User: The target is the ribonuclease P protein component from Bacteria division WOR-3. These are the two sequences.
Target: MVVRDLKKGNKREYSLPKSERLRGKREIDTLFSTGKRFRSGKILFIYLPATEQRAGFFASRKVGGAAKRNRVKRILREAYRMNKTIFKGLRIIFLAQENIEFKEAVEAIKSFPEGR
Starting nanobody, numbered straight along the chain: QVQLQESGGGLVQAGGSLRLSCAVSGSGIIVDIMGWYRQAPGKQREFVASITSGGNTEYRDSVKGRFTISRDNAKNTVYLQMNSLKPEDTAVYYCNALVRDADDGIDVDDYWGQGTQVTVSS

Here is the predicted structure of the unmutated complex.
């Protein structure tokens, strides 16, 4: 795990508060049913324009059991937190379609077309 | 429990047409996104087309204007109409579906069919 020691004074820069997470079933359903798709590396991105930036993190069952899927979701969240500005103006789902490491997640995320 | 069955492949002359079908079977599921990928011998699998349950379509650039994806949500079936086929379209075509539990909607499953051969001869 790539770790940077984020102090409380800097938590807003790299944090992911609840208001920035996709949480409601209706919001998630809308993204899956109408969202645009972008594919990079092992990640499928599903997104819509929005005034409030929100992100959700999913892992395919192909990743493995619950522990492995939770680890992958944490990797996605961590990579997102460090690169949030790429996704300004979007509600977005990150779906890891297979097991993924932090470097791979960052590379896939950085290829996302900004301003699209 | 969830199964994908492709059909409609075969041998066709260049310039010809084929229509692929893929039905998703299973109870208590939402089929969010269905699509097609293809893999030619010795090459990596590549995206061809996808469609969401709301009808949003996406195509690989090399097939735009020649291929049309559609779906019947009542039957959980996706179709790929392939026109103006070229030898470079020769591949095994795989159906893909993103599926969630209809009641919970928390976990996403990513299912693949066994593939159907499309061969385009000159």
């Amino acid at each position: 795990m790539v770790v940077r020691d984020l102090k409380k004074g800097n938590k807003r820069e790299y944090s992911l508060p609840k208001s920035e997470r996709l949480r409601g079933k209706r919001e998630i359903d809308t993204l899956f049913s109408t969202g645009k798709r972008f594919r990079s590396g092992k990640i499928l991105f599903i997104y819509l324009p929005a005034t409030e930036q929100r992100a959700g993190f999913f892992a395919s069952r192909k990743v493995g059991g619950a522990a492995k899927r939770n680890r992958v979701k944490r990797i996605l969240r961590e990579a997102y937190r460090m690169n949030k500005t790429i996704f300004k103006g979007l509600r977005i789902i990150f779906l890891a379609q297979e097991n993924i490491e932090f470097k791979e997640a960052v590379e896939a995320i950085k290829s996302f077309p900004e301003g699209r | 429990q969830v199964q994908l069955q492709e059909s409609g492949g075969g041998l066709v002359q260049a310039g010809g047409s084929l229509r692929l079908s893929c039905a998703v079977s299973g109870s208590g599921i939402i089929v969010d996104i269905m699509g097609w990928y293809r893999q030619a011998p010795g090459k990596q699998r590549e995206f061809v087309a996808s469609i969401t349950s709301g009808g949003n379509t996406e195509y690989r650039d090399s097939v735009k204007g020649r291929f049309t994806i559609s779906r019947d949500n009542a039957k959980n079936t996706v179709y790929l109409q392939m026109n103006s086929l070229k030898p470079e379209d020769t591949a095994v075509y795989y159906c893909n579906a993103l599926v969630r539990d209809a009641d919970d909607g928390i976990d996403v499953d990513d299912y693949w069919g066994q593939g159907t051969q499309v061969t385009v001869s000159s």
The structures and the binding outcomes discussed here come from a prediction model, not from measurements. The first design is I30V/G54S, with one change in CDR1 and one in CDR2. How does it do?

Model: It falls far behind the starting design in the prediction, so the start remains the running best. Before the change, the binder's G54 pairs backbone to backbone with the target's S33, while I30 only comes near K25. With both changes, the model no longer places either residue with confidence. The added side chain at 54 may crowd a tight backbone contact, but I30V came along with it, so the blame can't be assigned.

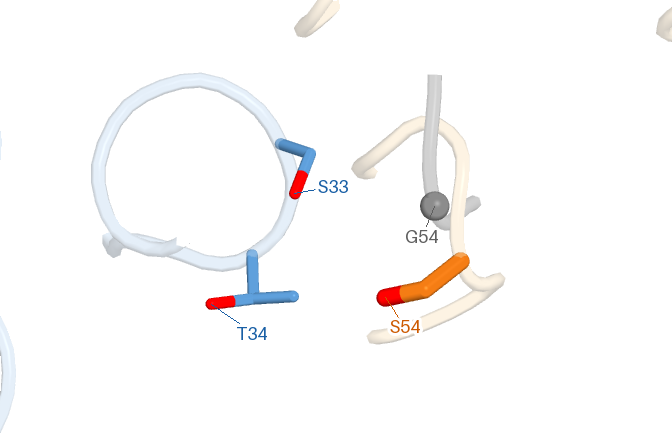
Close-up of G54S, with the old side chain in gray, the new one in orange and the target's S33 and T34 in blue. The close-ups each come from a single predicted structure, whose polar contacts are dashed; a bond that most other predictions lack is treated as absent in the text.

User: Next is I51E/R100L, one change in CDR2 and one in CDR3, again on the starting design.

Model: This is strongly disfavored by the calculation, and the start stays in place. R100 originally forms a salt bridge with the target's D29 and lies against F32. L100 instead nestles among I28, F32 and F58, so it gains greasy contact but leaves D29 without its charged partner. That loss is a likely reason for the drop. The binder's D101 picks up a salt bridge with R61, yet L98 loses its contact with L95. E51 stays only loosely near R37, as I51 was, so its share is unclear.

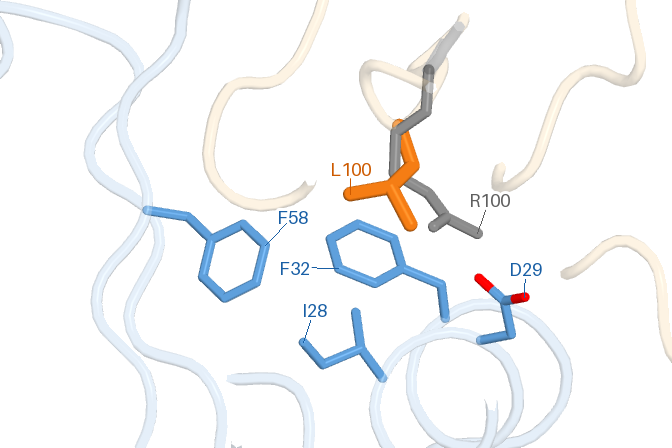
Close-up of R100L beside the target's I28, D29, F32 and F58.

User: What about T52E/D110Q, in CDR2 and CDR3?

Model: It is predicted to impair binding severely, and it isn't carried forward. T52 is a small residue in close contact: its side chain hydrogen-bonds to the backbone of the target's S33 and rests on S33 and R37. D110 sits loosely near S60 and K62. The model finds no reliable position for either replacement. Glutamate is larger than threonine and may not fit the same spot, while D110Q also removes a negative charge near K62. The two effects can't be separated.

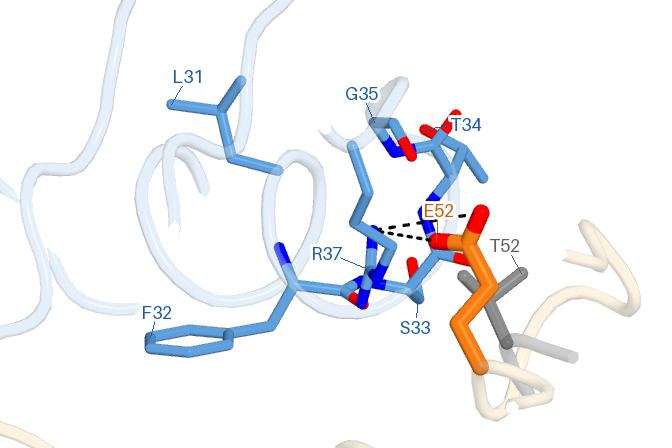
Close-up of T52E with the target's L31, F32, S33, T34, G35 and R37.

User: Now G54D/N56G, two changes close together in CDR2.

Model: The modelled interface deteriorates badly, and the running best is unchanged. G54 provides the backbone pairing with S33. N56 hydrogen-bonds to the target's R37 through both its backbone and its side chain. Neither contact can be counted on in the new model. Glycine at 56 has no side chain with which to hold R37, which probably hurts, though G54D alters a neighboring contact at the same time.

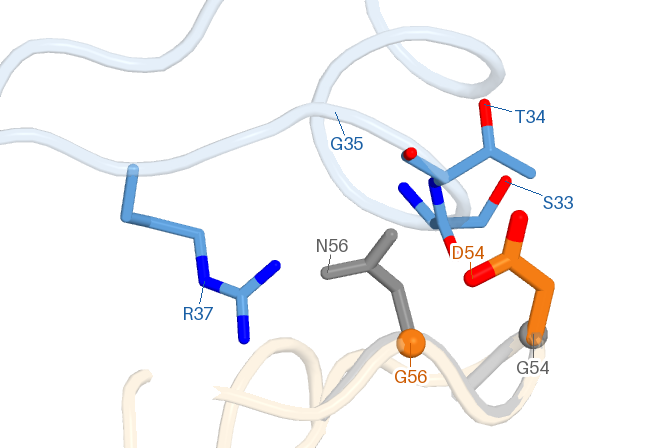
Close-up of G54D and N56G, laid onto the earlier design's pose, near the target's S33, T34, G35 and R37.

User: Then I33R/A102Y, in CDR1 and CDR3?

Model: It comes out far behind in the prediction, so the start is kept. I33 lies against the target's R37 and I46, while A102 is only in loose reach of K25. After the changes, neither position has a trustworthy placement. An arginine at 33 would bring positive charge toward R37, also positive, and give up a nonpolar side chain that suits I46. That is a reasonable inference, but A102Y may contribute too.

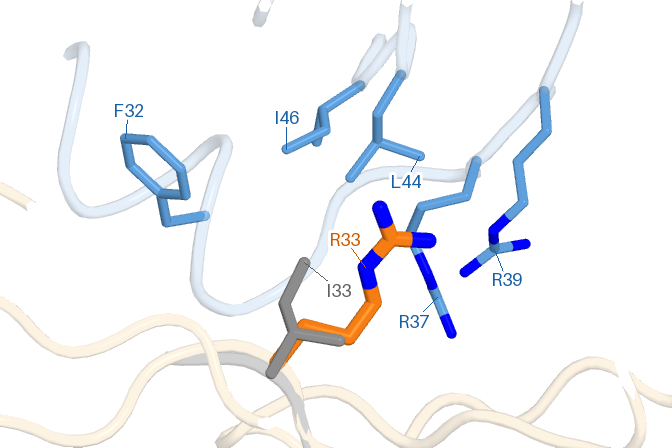
Close-up of I33R, laid onto the earlier design's pose, with the target's F32, R37, R39, L44 and I46.

User: And N56F/D109G, in CDR2 and CDR3?

Model: Affinity is expected to be greatly reduced, and the design is set aside. N56 has its two hydrogen bonds to R37, and D109 forms a salt bridge with the target's R61 while resting against it. The new residues have no dependable pose. Phenylalanine's side chain can't replace asparagine's hydrogen bond, and glycine can't replace aspartate's charge. Either loss could matter, and this design doesn't tell them apart.

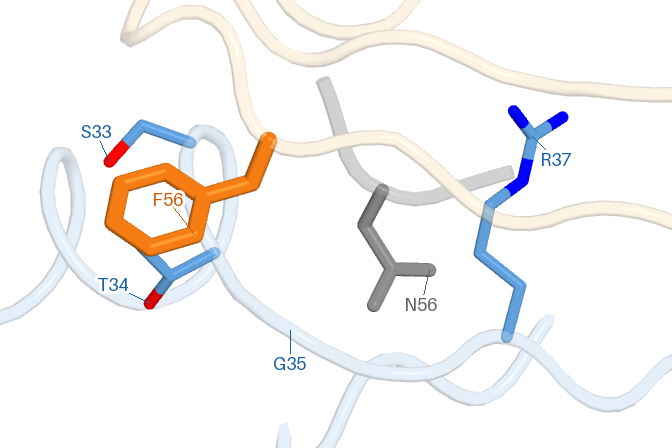
Close-up of N56F near the target's S33, T34, G35 and R37.

User: Next, I51L/S53N, both in CDR2.

Model: It is plainly behind the running best, though the drop is smaller than in the designs so far. N53 gains a hydrogen bond to the target's S33, where S53 was merely nearby. L51 stays loosely near R37, much like I51. Elsewhere, G54 loses its backbone pairing with S33, and I33 loses its contact with R37. The new bond may simply not repay those losses.

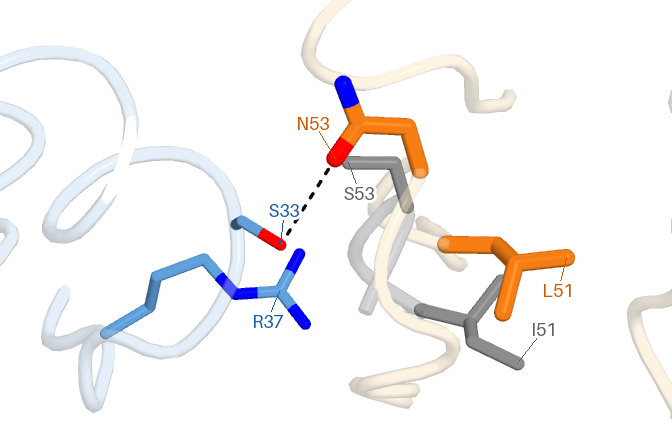
Close-up of I51L and S53N beside the target's S33 and R37.

User: How about E58Y/D107R, in CDR2 and CDR3?

Model: The calculation disfavors it by a wide margin, and the start stays the running best. E58 forms salt bridges with the target's R37 and R39, and D107 forms one with K73. Both changes remove negative charge facing positive residues, and D107R puts a positive charge there instead. Losing that attraction is the likely problem. The model gives no confident placement for either new residue, so their shares remain unknown.

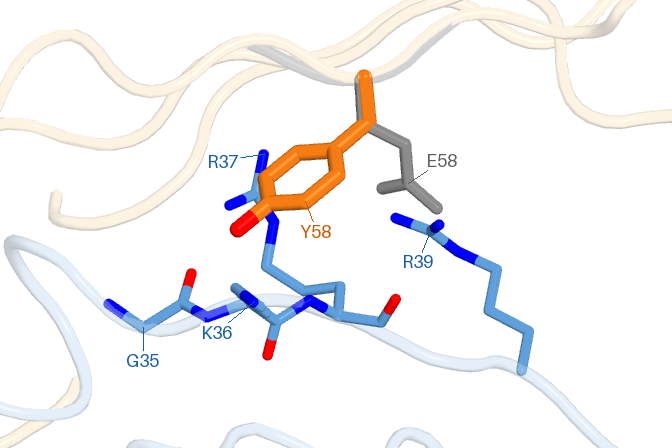
Close-up of E58Y, laid onto the earlier design's pose, with the target's G35, K36, R37 and R39.

User: I51E/E58S puts a glutamate at 51 and takes one away at 58. Does that balance out?

Model: No, it is predicted to impair binding heavily. I51 only skirts R37, whereas E58 is bound to both R37 and R39 by charge. The model can't settle either new residue. Serine is polar but uncharged, so it can't restore those salt bridges, and a glutamate at 51 evidently doesn't make up for them. I51E was also present in an earlier design that fell far behind, so it may add harm of its own.

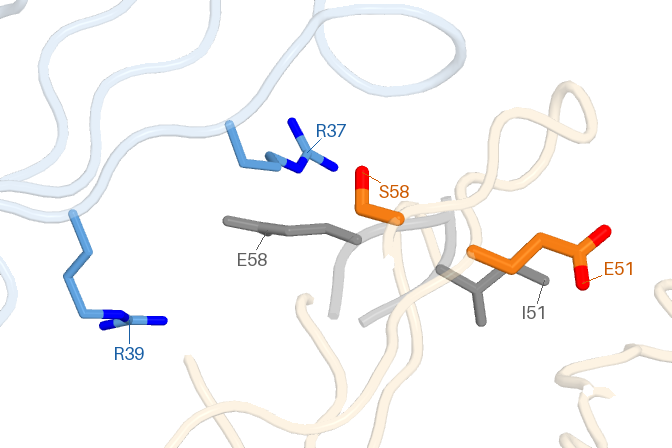
Close-up of I51E and E58S near the target's R37 and R39.

User: Now T52N/R100N, asparagine in both CDR2 and CDR3.

Model: It lands far behind in the prediction, and nothing is carried forward. T52 holds the backbone of S33, and R100 pairs with D29 and touches F32. Both contacts lose their confident modelling. Asparagine is neutral, so the salt bridge to D29 can't form, which fits the poor result of R100L. Why T52N might hurt is less obvious, since asparagine can also form hydrogen bonds.

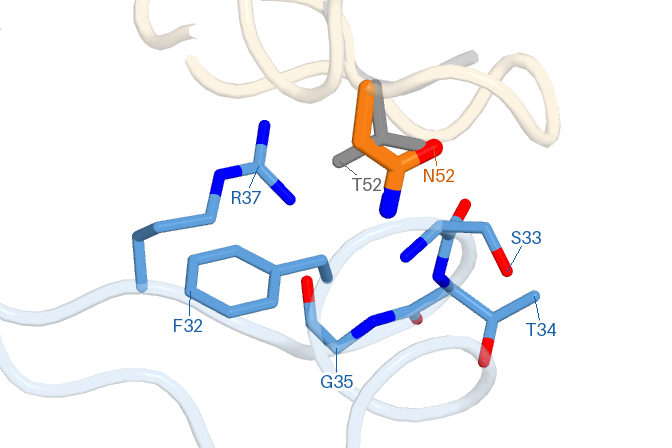
Close-up of T52N, laid onto the earlier design's pose, with the target's F32, S33, T34, G35 and R37.

User: And S50I/D110S, in CDR2 and CDR3?

Model: The modelled interface deteriorates sharply, so the start is retained. S50 hydrogen-bonds to the target's R37, and D110 sits loosely near S60 and K62. Isoleucine's side chain can't form hydrogen bonds, so it would leave R37 with one polar partner fewer. D110S removes a negative charge near K62 as well. Neither replacement is placed reliably, and the design doesn't show which matters more.

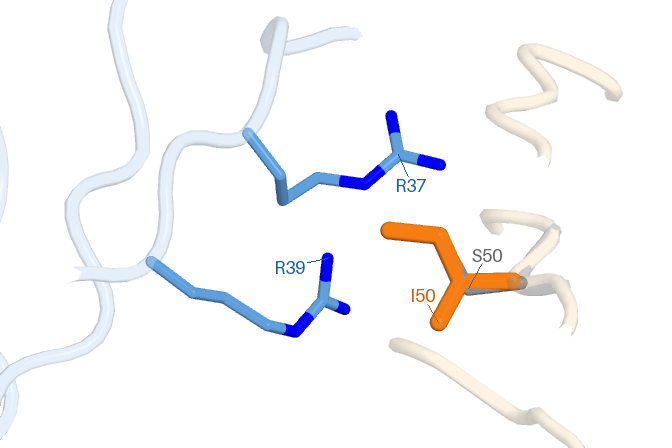
Close-up of S50I, laid onto the earlier design's pose, beside the target's R37 and R39.

User: What does D32S/G55Y do, in CDR1 and CDR2?

Model: It is about level with the running best in the prediction, so the start is kept. The binder's residue 32 rests on the target's F32 as either aspartate or serine, which suggests its charge isn't essential there. G55 is only near S33, and Y55 finds no steady contact on the target. S50 gains a backbone hydrogen bond to R37, but with no visible overall benefit.

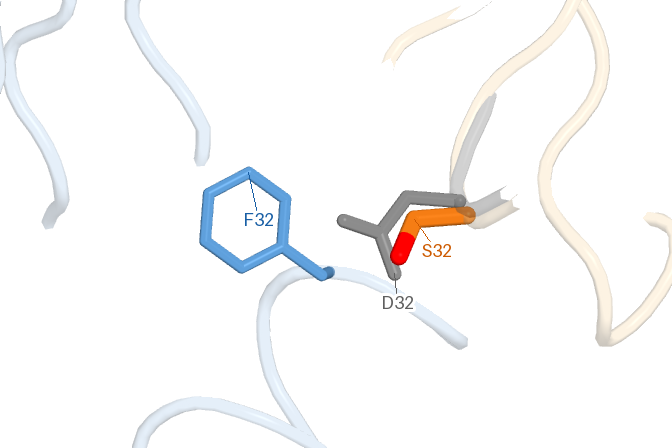
Close-up of D32S against the target's F32.

User: Then R100Y/D107I, both in CDR3.

Model: Affinity is expected to fall steeply, and the running best doesn't move. R100 has its salt bridge with D29, and D107 has one with K73. Tyrosine and isoleucine carry no charge to replace either, and the model is unsure where both belong. Leucine, asparagine and now tyrosine have all done badly at 100. Each came with a partner, but the shared loss of positive charge is a consistent explanation.

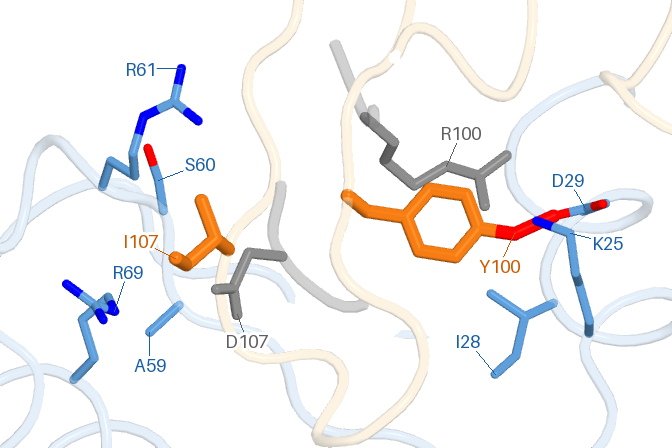
Close-up of R100Y and D107I with the target's K25, I28, D29, A59, S60, R61 and R69.

User: L98F/V99T changes two neighbors in CDR3. What happens?

Model: It comes out clearly ahead in the prediction and becomes the running best. L98 touches the target's L95, while F98 reaches L44, L95 and Q97. Its larger aromatic surface probably helps there. In CDR2, S50 gains hydrogen bonds to R37 and R39, and E58 gains one to the backbone of R37. V108 gives up its contact with F32. Residue 99 has no steady target contact before or after, so any contribution from V99T isn't explained by contacts.

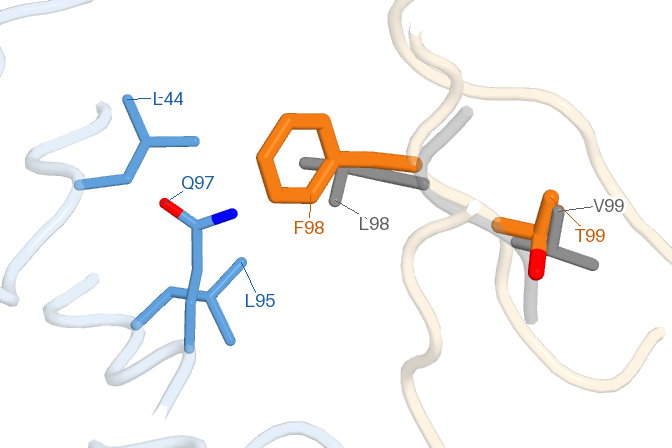
Close-up of L98F and V99T near the target's L44, L95 and Q97.

User: Building on that, N56S/F98L changes CDR2 and returns 98 to leucine, with T99 kept. How does it compare?

Model: It is favored by the calculation, again clearly, and replaces the running best. S56 keeps the backbone and side-chain hydrogen bonds to R37 and the contact with T34, and its side chain adds a hydrogen bond to the backbone of G35. A small polar residue seems to suit this spot. L98 gives up L44 and Q97 but touches F32 and L95, and I106 now meets F58. Some bonds go: S50 to R39, E58 to the backbone of R37, and D110 to Q97. The gain can't be credited to N56S alone.

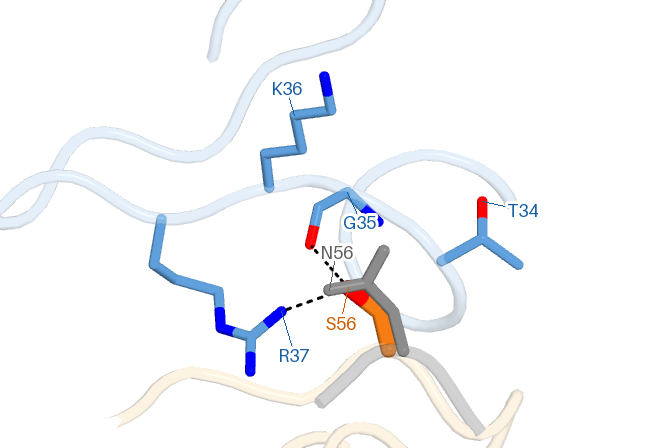
Close-up of N56S with the target's T34, G35, K36 and R37.

User: On that new running best, what about I106V/V108L, both in CDR3?

Model: It falls far behind, so the running best stands. I106 touches the target's F58, but the shorter V106 has no steady contact. V108 rests on F58, S60 and L95. L108 keeps F58, gains F32 and loses the other two, while its backbone pairing with R61 survives. The nonpolar fit here may be sensitive to size, though these contacts hardly account for so large a drop, and the two changes weren't separated.

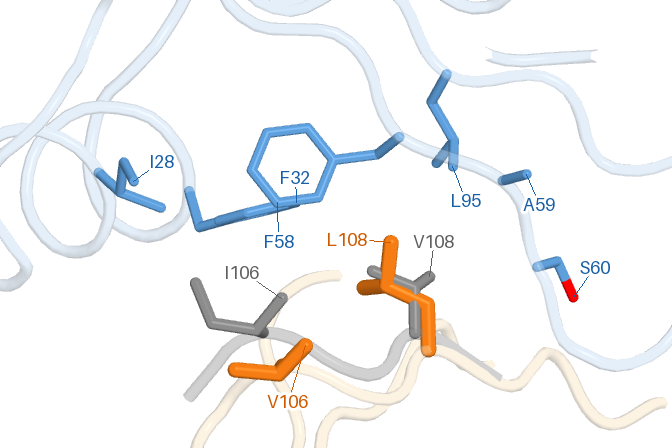
Close-up of I106V and V108L with the target's I28, F32, F58, A59, S60 and L95.

User: Which design is best overall, and what does this target want from a binder?

Model: The best is the one with N56S/F98L built on L98F/V99T. Relative to the start, only V99T and N56S remain, and it is predicted to bind far better.
Best design: QVQLQESGGGLVQAGGSLRLSCAVSGSGIIVDIMGWYRQAPGKQREFVASITSGGSTEYRDSVKGRFTISRDNAKNTVYLQMNSLKPEDTAVYYCNALTRDADDGIDVDDYWGQGTQVTVSS

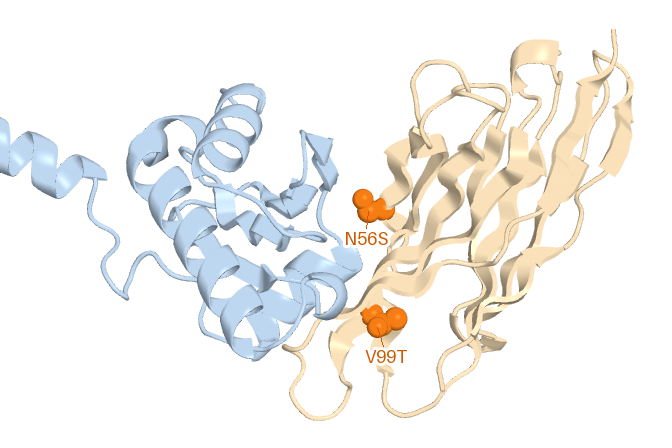
The whole final complex, with the target in pale blue, the binder in pale orange and the side chains that differ from the start as orange spheres.

The predictions favor matching the target's positive patch with negative and polar side chains. E58 faces R37 and R39, and in the final model D107 pairs with R61 and D110 with K62. Designs that replaced any of these three did badly, always with a second change present. R100 is the reverse case: it supplies positive charge to D29, and no neutral replacement did well.

CDR2 favors small residues that fit closely. S50, T52 and S56 hydrogen-bond around S33, G35 and R37, and G54 pairs through its backbone. At 56, asparagine works and serine appears in the best design, while designs with glycine or phenylalanine fell far behind.

Nonpolar residues suit I33 on R37, L98 on F32 and L95, and I106 and V108 around F58. Position 98 accepts leucine or phenylalanine. Position 32 seems tolerant, since serine there, alongside G55Y, changed little.

What the predictions advise against is removing charge at 58, 100 or 107, putting positive charge at 33, and placing bulk at 52 or 54. Because the changes came in pairs, these are well-supported suspicions rather than isolated effects.